# Mutating a minibinder against a putative restriction endonuclease domain

The target is a putative restriction endonuclease domain-containing protein, and the sequence here may be one domain of it. Its site combines a helical face, the edge of a strand and nearby loops.

Target sequence: MDYAKMRAIAEELGVYAERLEGSWSVEIGPSGPILAMMCPSKRHEGTVRRICKQLDEQLPATHPGYICANGPEIEHPSIGRMRRPDAVVIPEVVLDEEGLAVDAAQVLAVIEIVSPSNPENDYVEKLSEYPAMGIEHYLIVDPRKGTIEVHSEPCGTHYGEKEPYIFGDQVSLGPWTVDTSEFRRYGKPDRR

Starting minibinder: MELRIYLDGDKLVEAIVTVEDPSWEQERKALDIVIPLIAQFPGYPFEITLDVERGELRVRNTN

Modelled complex:
């Protein structure tokens, strides 16, 4: 598939989505453009903010000029993907550049919070895509299970290192530490 | 244009629209069919994938 054609369709899809009720995101996956409802829970949003706050406190000492930004799309035209992770570690100046998506070459780390309803699709596709984009660190937080995975050392379509954690741990994400003692699991969907 | 719908009780699980001539124009027309369809299932999150080369639009319940 020609990425330029898929990107143009994704842009048309974004314009289409502005007229829809609710909030929608646009990505480009293995089969083409994706239009997805954005339904983040309070706990999902809180987890993202707790991670970004801690990274923003550490980045000035390790990577001056970098921030943890939530919300931008990232793209890699050669592998033909555009994703909107929950947060990304990027140079702050990149947000001032023209264009809709951040070039994946600028992305040092990606943070994904597994949604309450669909964890497997996020894991399977992105576990091969983010290393292929050359993204050095991938943090996966699963509030359904209270678990965390840190992936690093991208090599082709795989990460060469995987480190598991649980909520409450001090998580090593590259040169940074993420304290997860205040992370909250999702509530059980069918409690009586 | 062909529409296939998969239900589980009151839950829309998946809908697939197949078009003869794959193009953005045909995918947009398929969107005009499926957006009102998913509006009949409030409270469910959906993801819509456009495979323009195959002329397929797939709606999937992500819950």
């Amino acid at each position: 598939m020609d990425y330029a054609k898929m990107r143009a369709i994704a842009e048309e899809l974004g314009v289409y989505a502005e007229r829809l009720e609710g909030s929608w995101s646009v990505e480009i996956g293995p089969s083409g453009p994706i239009l997805a409802m954005m339904c983040p829970s309070k706990r999902h949003e809180g987890t993202v903010r707790r991670i970004c706050k801690q990274l923003d406190e550490q980045l000035p000492a390790t990577h001056p000029g970098y921030i943890c930004a939530n919300g931008p799309e990232i793209e890699h035209p050669s592998i033909g993907r555009m994703r909107r992770p929950d947060a990304v570690v990027i140079p702050e100046v990149v947000l001032d550049e023209e264009g809709l998506a951040v070039d994946a070459a600028q992305v040092l780390a990606v943070i994904e919070i597994v949604s309450p309803s669909n964890p497997e699709n996020d894991y399977v596709e992105k576990l091969s895509e983010y290393p292929a984009m050359g993204i050095e660190h991938y943090l996966i937080v699963d509030p359904r299970k209270g678990t965390i995975e840190v992936h690093s050392e991208p090599c082709g379509t795989h990460y060469g290192e995987k480190e598991p954690y649980i909520f409450g741990d001090q998580v090593s994400l590259g040169p940074w530490t993420v304290d997860t003692s205040e992370f909250r699991r999702y509530g059980k969907p069918d409690r009586r | 244009m062909e529409l296939r719908i998969y239900l589980d009780g009151d839950k829309l699980v998946e809908a697939i629209v197949t078009v003869e001539d794959p193009s953005w124009e045909q995918e947009r027309k398929a969107l005009d069919i499926v957006i009102p369809l998913i509006a009949q299932f409030p409270g469910y999150p959906f993801e819509i994938t456009l495979d323009v080369e195959r002329g397929e639009l797939r709606v999937r319940n992500t819950n």

All structures and binding outcomes here come from computation, not measurement.

At the start, the binder's first helix lies against target Ile9, Glu12, Leu13, Tyr16 and Leu20. Its third strand makes backbone hydrogen bonds with target Pro33, Leu35 and Met37.

## The paired strand and its surroundings

The first variant combines p.Glu47Ile and p.Asn63Arg. Binder Glu47, on the third strand, rests against target Ile34 and Ala36, while the binder's terminal Asn63 grazes target Ser117. Binding-wise, the variant is predicted to be improved, and both mutations carry forward. Ile47 meets target Ala36, and Arg63 still only grazes target Ser117, which gains contacts with binder Pro45 and Thr62. Isoleucine plausibly suits a strand facing nonpolar neighbours, but neither mutation is tested alone.

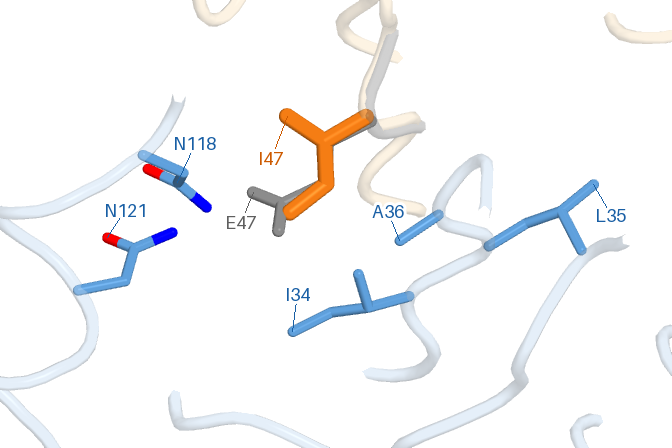
Close-up of p.Glu47Ile, with the old side chain gray, the new one orange, and target Ile34, Leu35, Ala36, Asn118 and Asn121 blue. Only one of the repeated predictions is pictured each time, with dashes for its possible hydrogen bonds; the text goes by what most predictions agree on, which may be fewer bonds.

Next come p.Ile35Tyr and p.Phe46Leu. On the binder, helical Ile35 touches target Leu20, and strand residue Phe46 pairs its backbone with target Met37. Predicted binding under these mutations is greatly impaired. Both new side chains reach target Trp24, but binder Ile38 loses that contact, and binder Leu50 stops packing against target Pro33. The pair may disturb neighbouring packing, though the share of each is unknown.

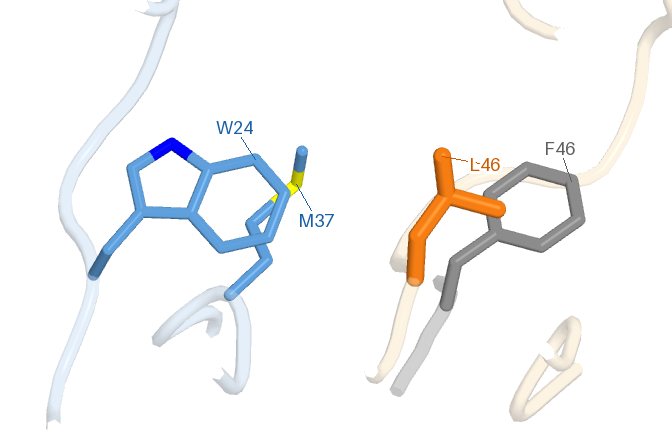
The p.Phe46Leu mutation beside target Trp24 and Met37.

The mutation p.Arg60Lys changes a residue on the binder's fourth strand that has no lasting target contact. The variant is expected to bind about as strongly as the best design so far, and it is not kept. Lys60 makes no stable contact either, consistent with a swap that preserves charge at the margin of the site.

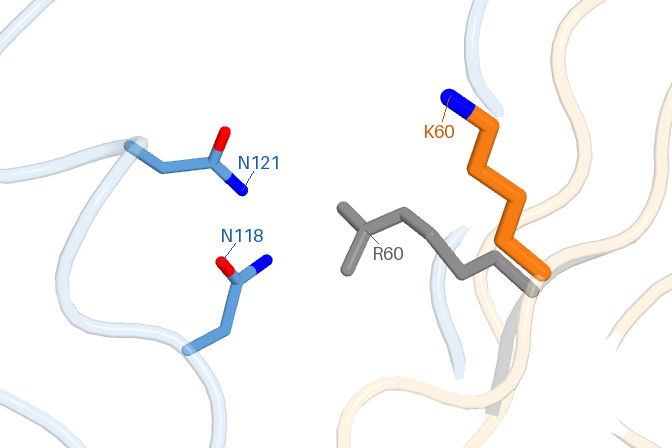
The p.Arg60Lys mutation with target Asn118 and Asn121.

Another variant pairs p.Asp32Met with p.Phe46Ile. Binder Asp32 hydrogen-bonds from the helix to target Tyr16, and binder Phe46 bonds to the backbone of target Met37. With these mutations, the modelled association seems to deteriorate sharply. No reliable placement of the binder emerges. Losing a polar contact, an aromatic ring or both could be responsible.

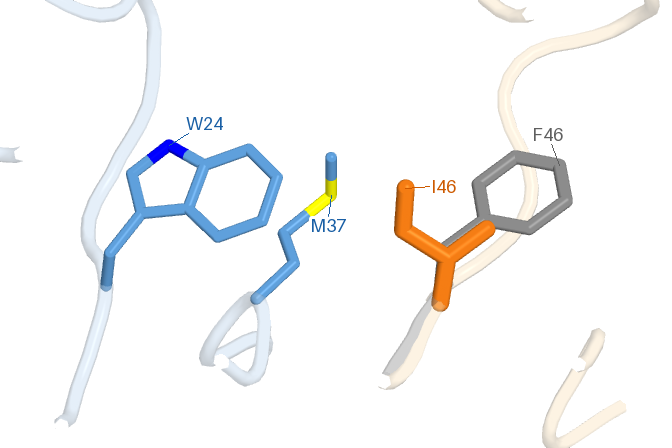
The p.Phe46Ile mutation near target Trp24 and Met37.

On its own, p.Phe46Glu puts an acid at the same binder position, opposite target Met37. In terms of predicted binding, the variant is severely impaired. Its bound arrangement is uncertain. Glutamate could make the same backbone bond, so the side chain evidently matters, perhaps because a charge is poorly accommodated where the ring sits.

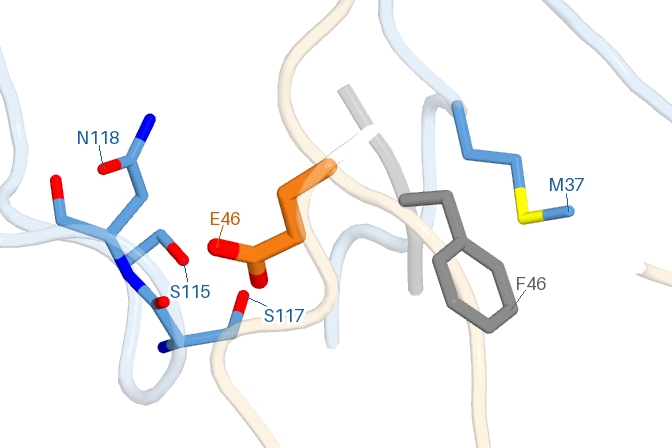
The p.Phe46Glu variant laid onto the earlier design's pose, with target Met37, Ser115, Ser117 and Asn118.

## The helix against the helical face

The mutation p.Trp24Ile replaces binder Trp24, which spans target Ile9, Glu12 and Leu13. Computed binding under p.Trp24Ile is much weaker. The binder has no dependable position on the target, suggesting that being hydrophobic is not enough here and that the broad indole ring matters.

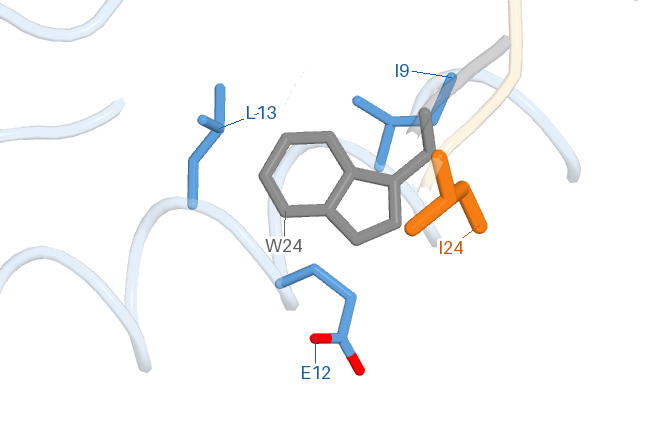
Binder mutation p.Trp24Ile with target Ile9, Glu12 and Leu13.

With p.Trp24Ala, the side chain covering that same patch becomes a methyl group. The variant is predicted to bind far less strongly than the best design so far. Again no trustworthy complex appears, in keeping with a need for a large packing surface. Binder Trp24 stays.

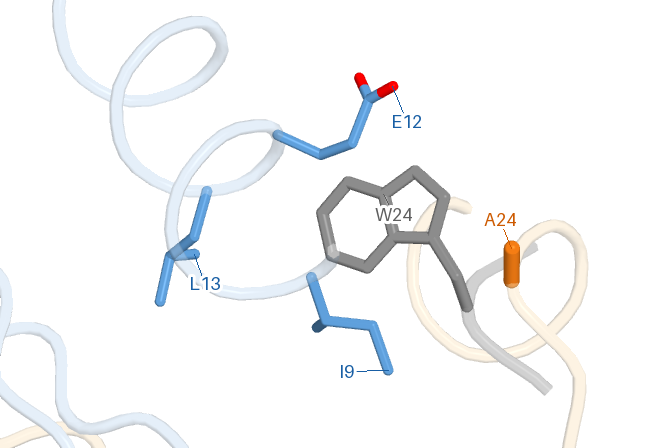
The p.Trp24Ala variant overlaid on the earlier design's pose, with target Ile9, Glu12 and Leu13.

## Side chains along the strand

The mutations p.Ile48Gln and p.Leu50Ala come together. Binder Ile48 lies against target Trp24 and Leu35, binder Leu50 lies against target Leu13 and Pro33, and both contribute backbone hydrogen bonds. With this pair, the computed association seems to deteriorate greatly. The binder sits differently, and neither new residue keeps a steady contact. The original nonpolar side chains probably support the strand pairing, though their roles cannot be separated here.

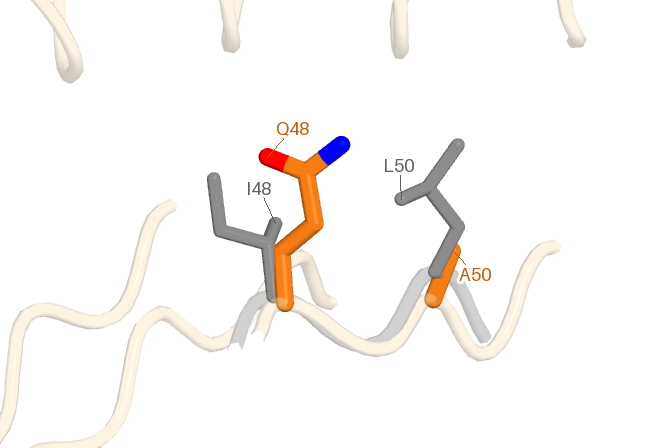
The p.Leu50Ala and p.Ile48Gln mutations, with the old binder laid onto the new pose and no target residue near enough to draw.

The mutation p.Phe46Tyr adds a hydroxyl to the binder residue paired with target Met37. Binding-wise, the prediction is improved, and this becomes the best design so far. Tyr46 keeps the backbone bond, while binder Pro45 and Thr62 each lose an interaction with target Ser117. These contacts do not explain the gain, although the results at this position together suggest a preference for an aromatic ring.

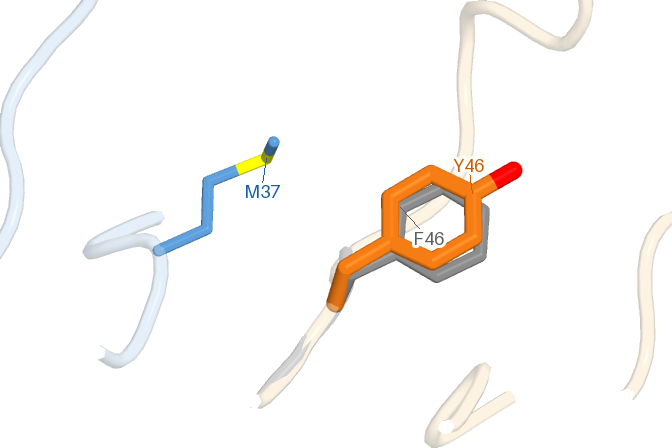
The p.Phe46Tyr mutation beside target Met37.

## The helix, strand and terminal loop

The next variant carries p.Ile35Trp and p.Thr62Glu. Binder Ile35 touches target Leu20, and binder Thr62, in the terminal loop, rests on and hydrogen-bonds to target Ser117. Modelled binding under the pair is badly impaired. The binder shifts, neither new residue holds a contact, and interactions with target Tyr16, Pro33 and Ala36 are lost. Added bulk or added charge could be the cause.

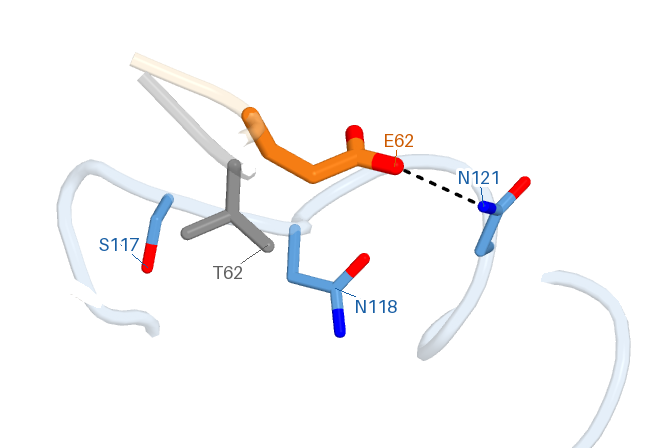
The p.Thr62Glu mutation with target Ser117, Asn118 and Asn121.

Alone, p.Ile35Arg changes the binder's contact with target Leu20. This variant is expected to bind much more weakly than the best design so far. It cannot be placed with confidence. Arginine, tyrosine and tryptophan are all larger than isoleucine, so space may be limited, although only arginine is tested in isolation and it also brings a charge.

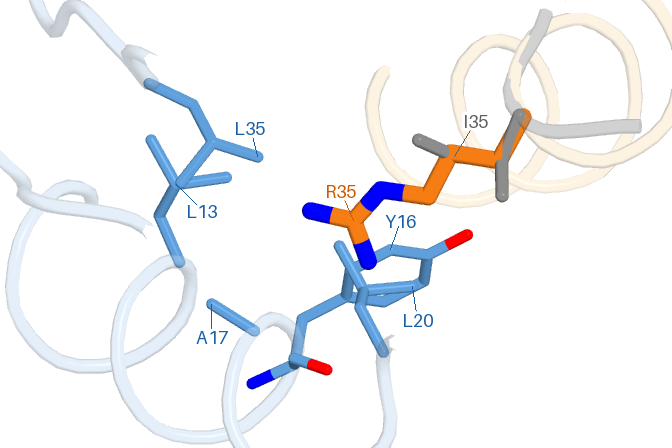
The p.Ile35Arg variant on the earlier design's pose, with target Leu13, Tyr16, Ala17, Leu20 and Leu35.

The pair p.Ile47Tyr and p.Thr62Gln alters the binder's packing against target Ala36 and its hydrogen bond to target Ser117, respectively. With both, the predicted association seems to worsen markedly. Tyr47 reaches target Ile34, Ala36 and Pro119, while Gln62 only brushes target Ser117. The lost threonine bond may outweigh the broader packing, or the tyrosine itself may fit poorly.

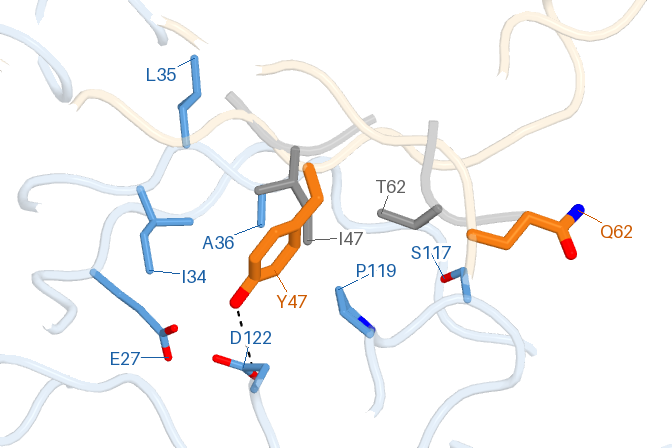
The p.Ile47Tyr and p.Thr62Gln mutations among target residues including Ile34, Ala36, Ser117 and Pro119.

The mutation p.Asp32Trp replaces the binder aspartate that hydrogen-bonds to target Tyr16. In computed binding, the variant is heavily impaired. No credible bound arrangement is found. Together with the methionine-containing variant, this suggests that a small polar partner for the tyrosine is preferred.

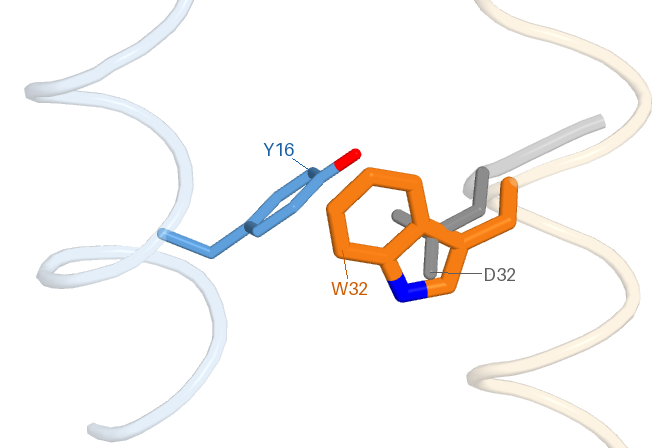
The p.Asp32Trp mutation beside target Tyr16.

## Around target Ile9 and Leu13

The mutation p.Glu27Trp changes a binder helix residue with no persistent target contact. Binding under p.Glu27Trp is predicted to improve, and the mutation is kept. Trp27 covers target Ile9, which binder Trp24 and Val52 release. Binder Trp24 now reaches target Tyr16, and binder Pro45 and Asp51 meet target Ser117 and Ser31, respectively, though binder Glu53 loses a hydrogen bond to target Met1. The gain likely comes from extending nonpolar packing at a previously unused position.

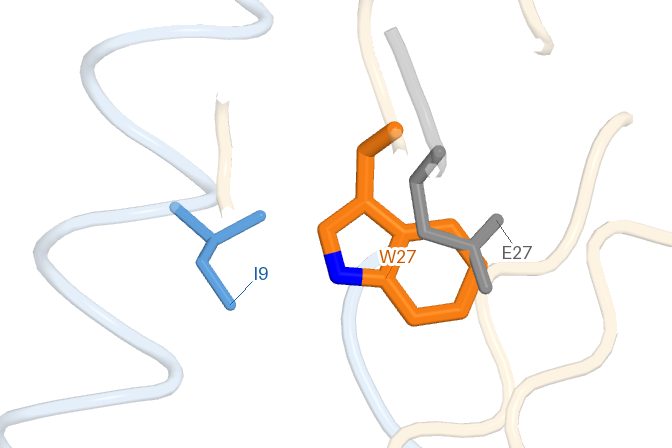
The p.Glu27Trp mutation beside target Ile9.

With p.Leu50Asp, an acid replaces the binder leucine that touches target Leu13 and Pro33 and bonds to the latter's backbone. The variant is predicted to bind far less strongly than the best design so far, and it is dropped. Its placement is unresolved, plausibly because burying a charge in this nonpolar patch is costly.

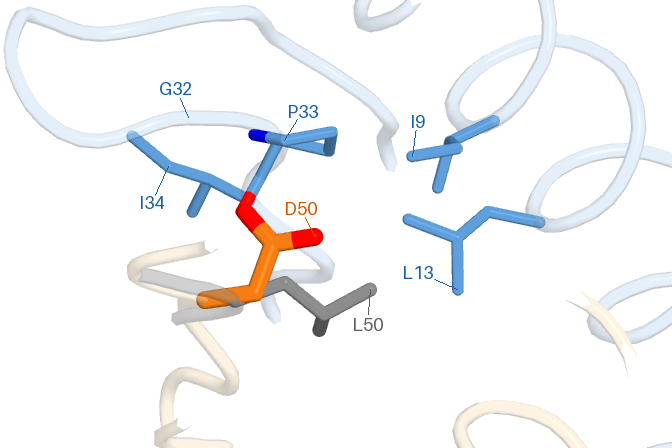
The p.Leu50Asp variant on the earlier design's pose, with target Ile9, Leu13, Gly32, Pro33 and Ile34.

## The whole interface

The best design overall carries p.Glu27Trp, p.Phe46Tyr, p.Glu47Ile and p.Asn63Arg. Its predicted binding is far better than that of the start, and its interface is modelled with confidence.

Final sequence: MELRIYLDGDKLVEAIVTVEDPSWEQWRKALDIVIPLIAQFPGYPYIITLDVERGELRVRNTR

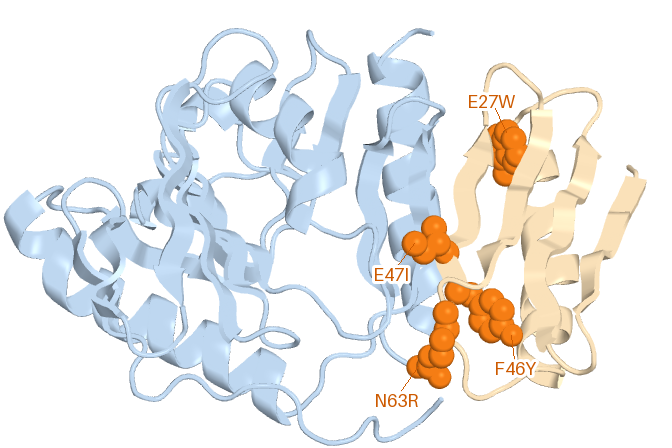
The final complex, with the target pale blue, the binder pale orange and side chains that differ from the start as orange spheres.

The predictions favor a binder that covers the target's helical face while pairing with its strand edge. On the binder's helix, they favor tryptophans at 24 and 27 over target Ile9, Leu13 and Tyr16, a small hydrogen-bonding Asp32 at target Tyr16, and a compact nonpolar Ile35 against target Leu20. Binder Arg28 and Leu31 also touch this face but are not varied.

Along the binder's strand, they favor an aromatic residue at 46, with tyrosine the best tried, and nonpolar Ile48 and Leu50. Support for binder Ile47, Ile48, Thr62 and Arg63 comes only from paired mutations. The predictions argue against shrinking binder Trp24, placing acids at 46 or 50, and enlarging 32 or 35.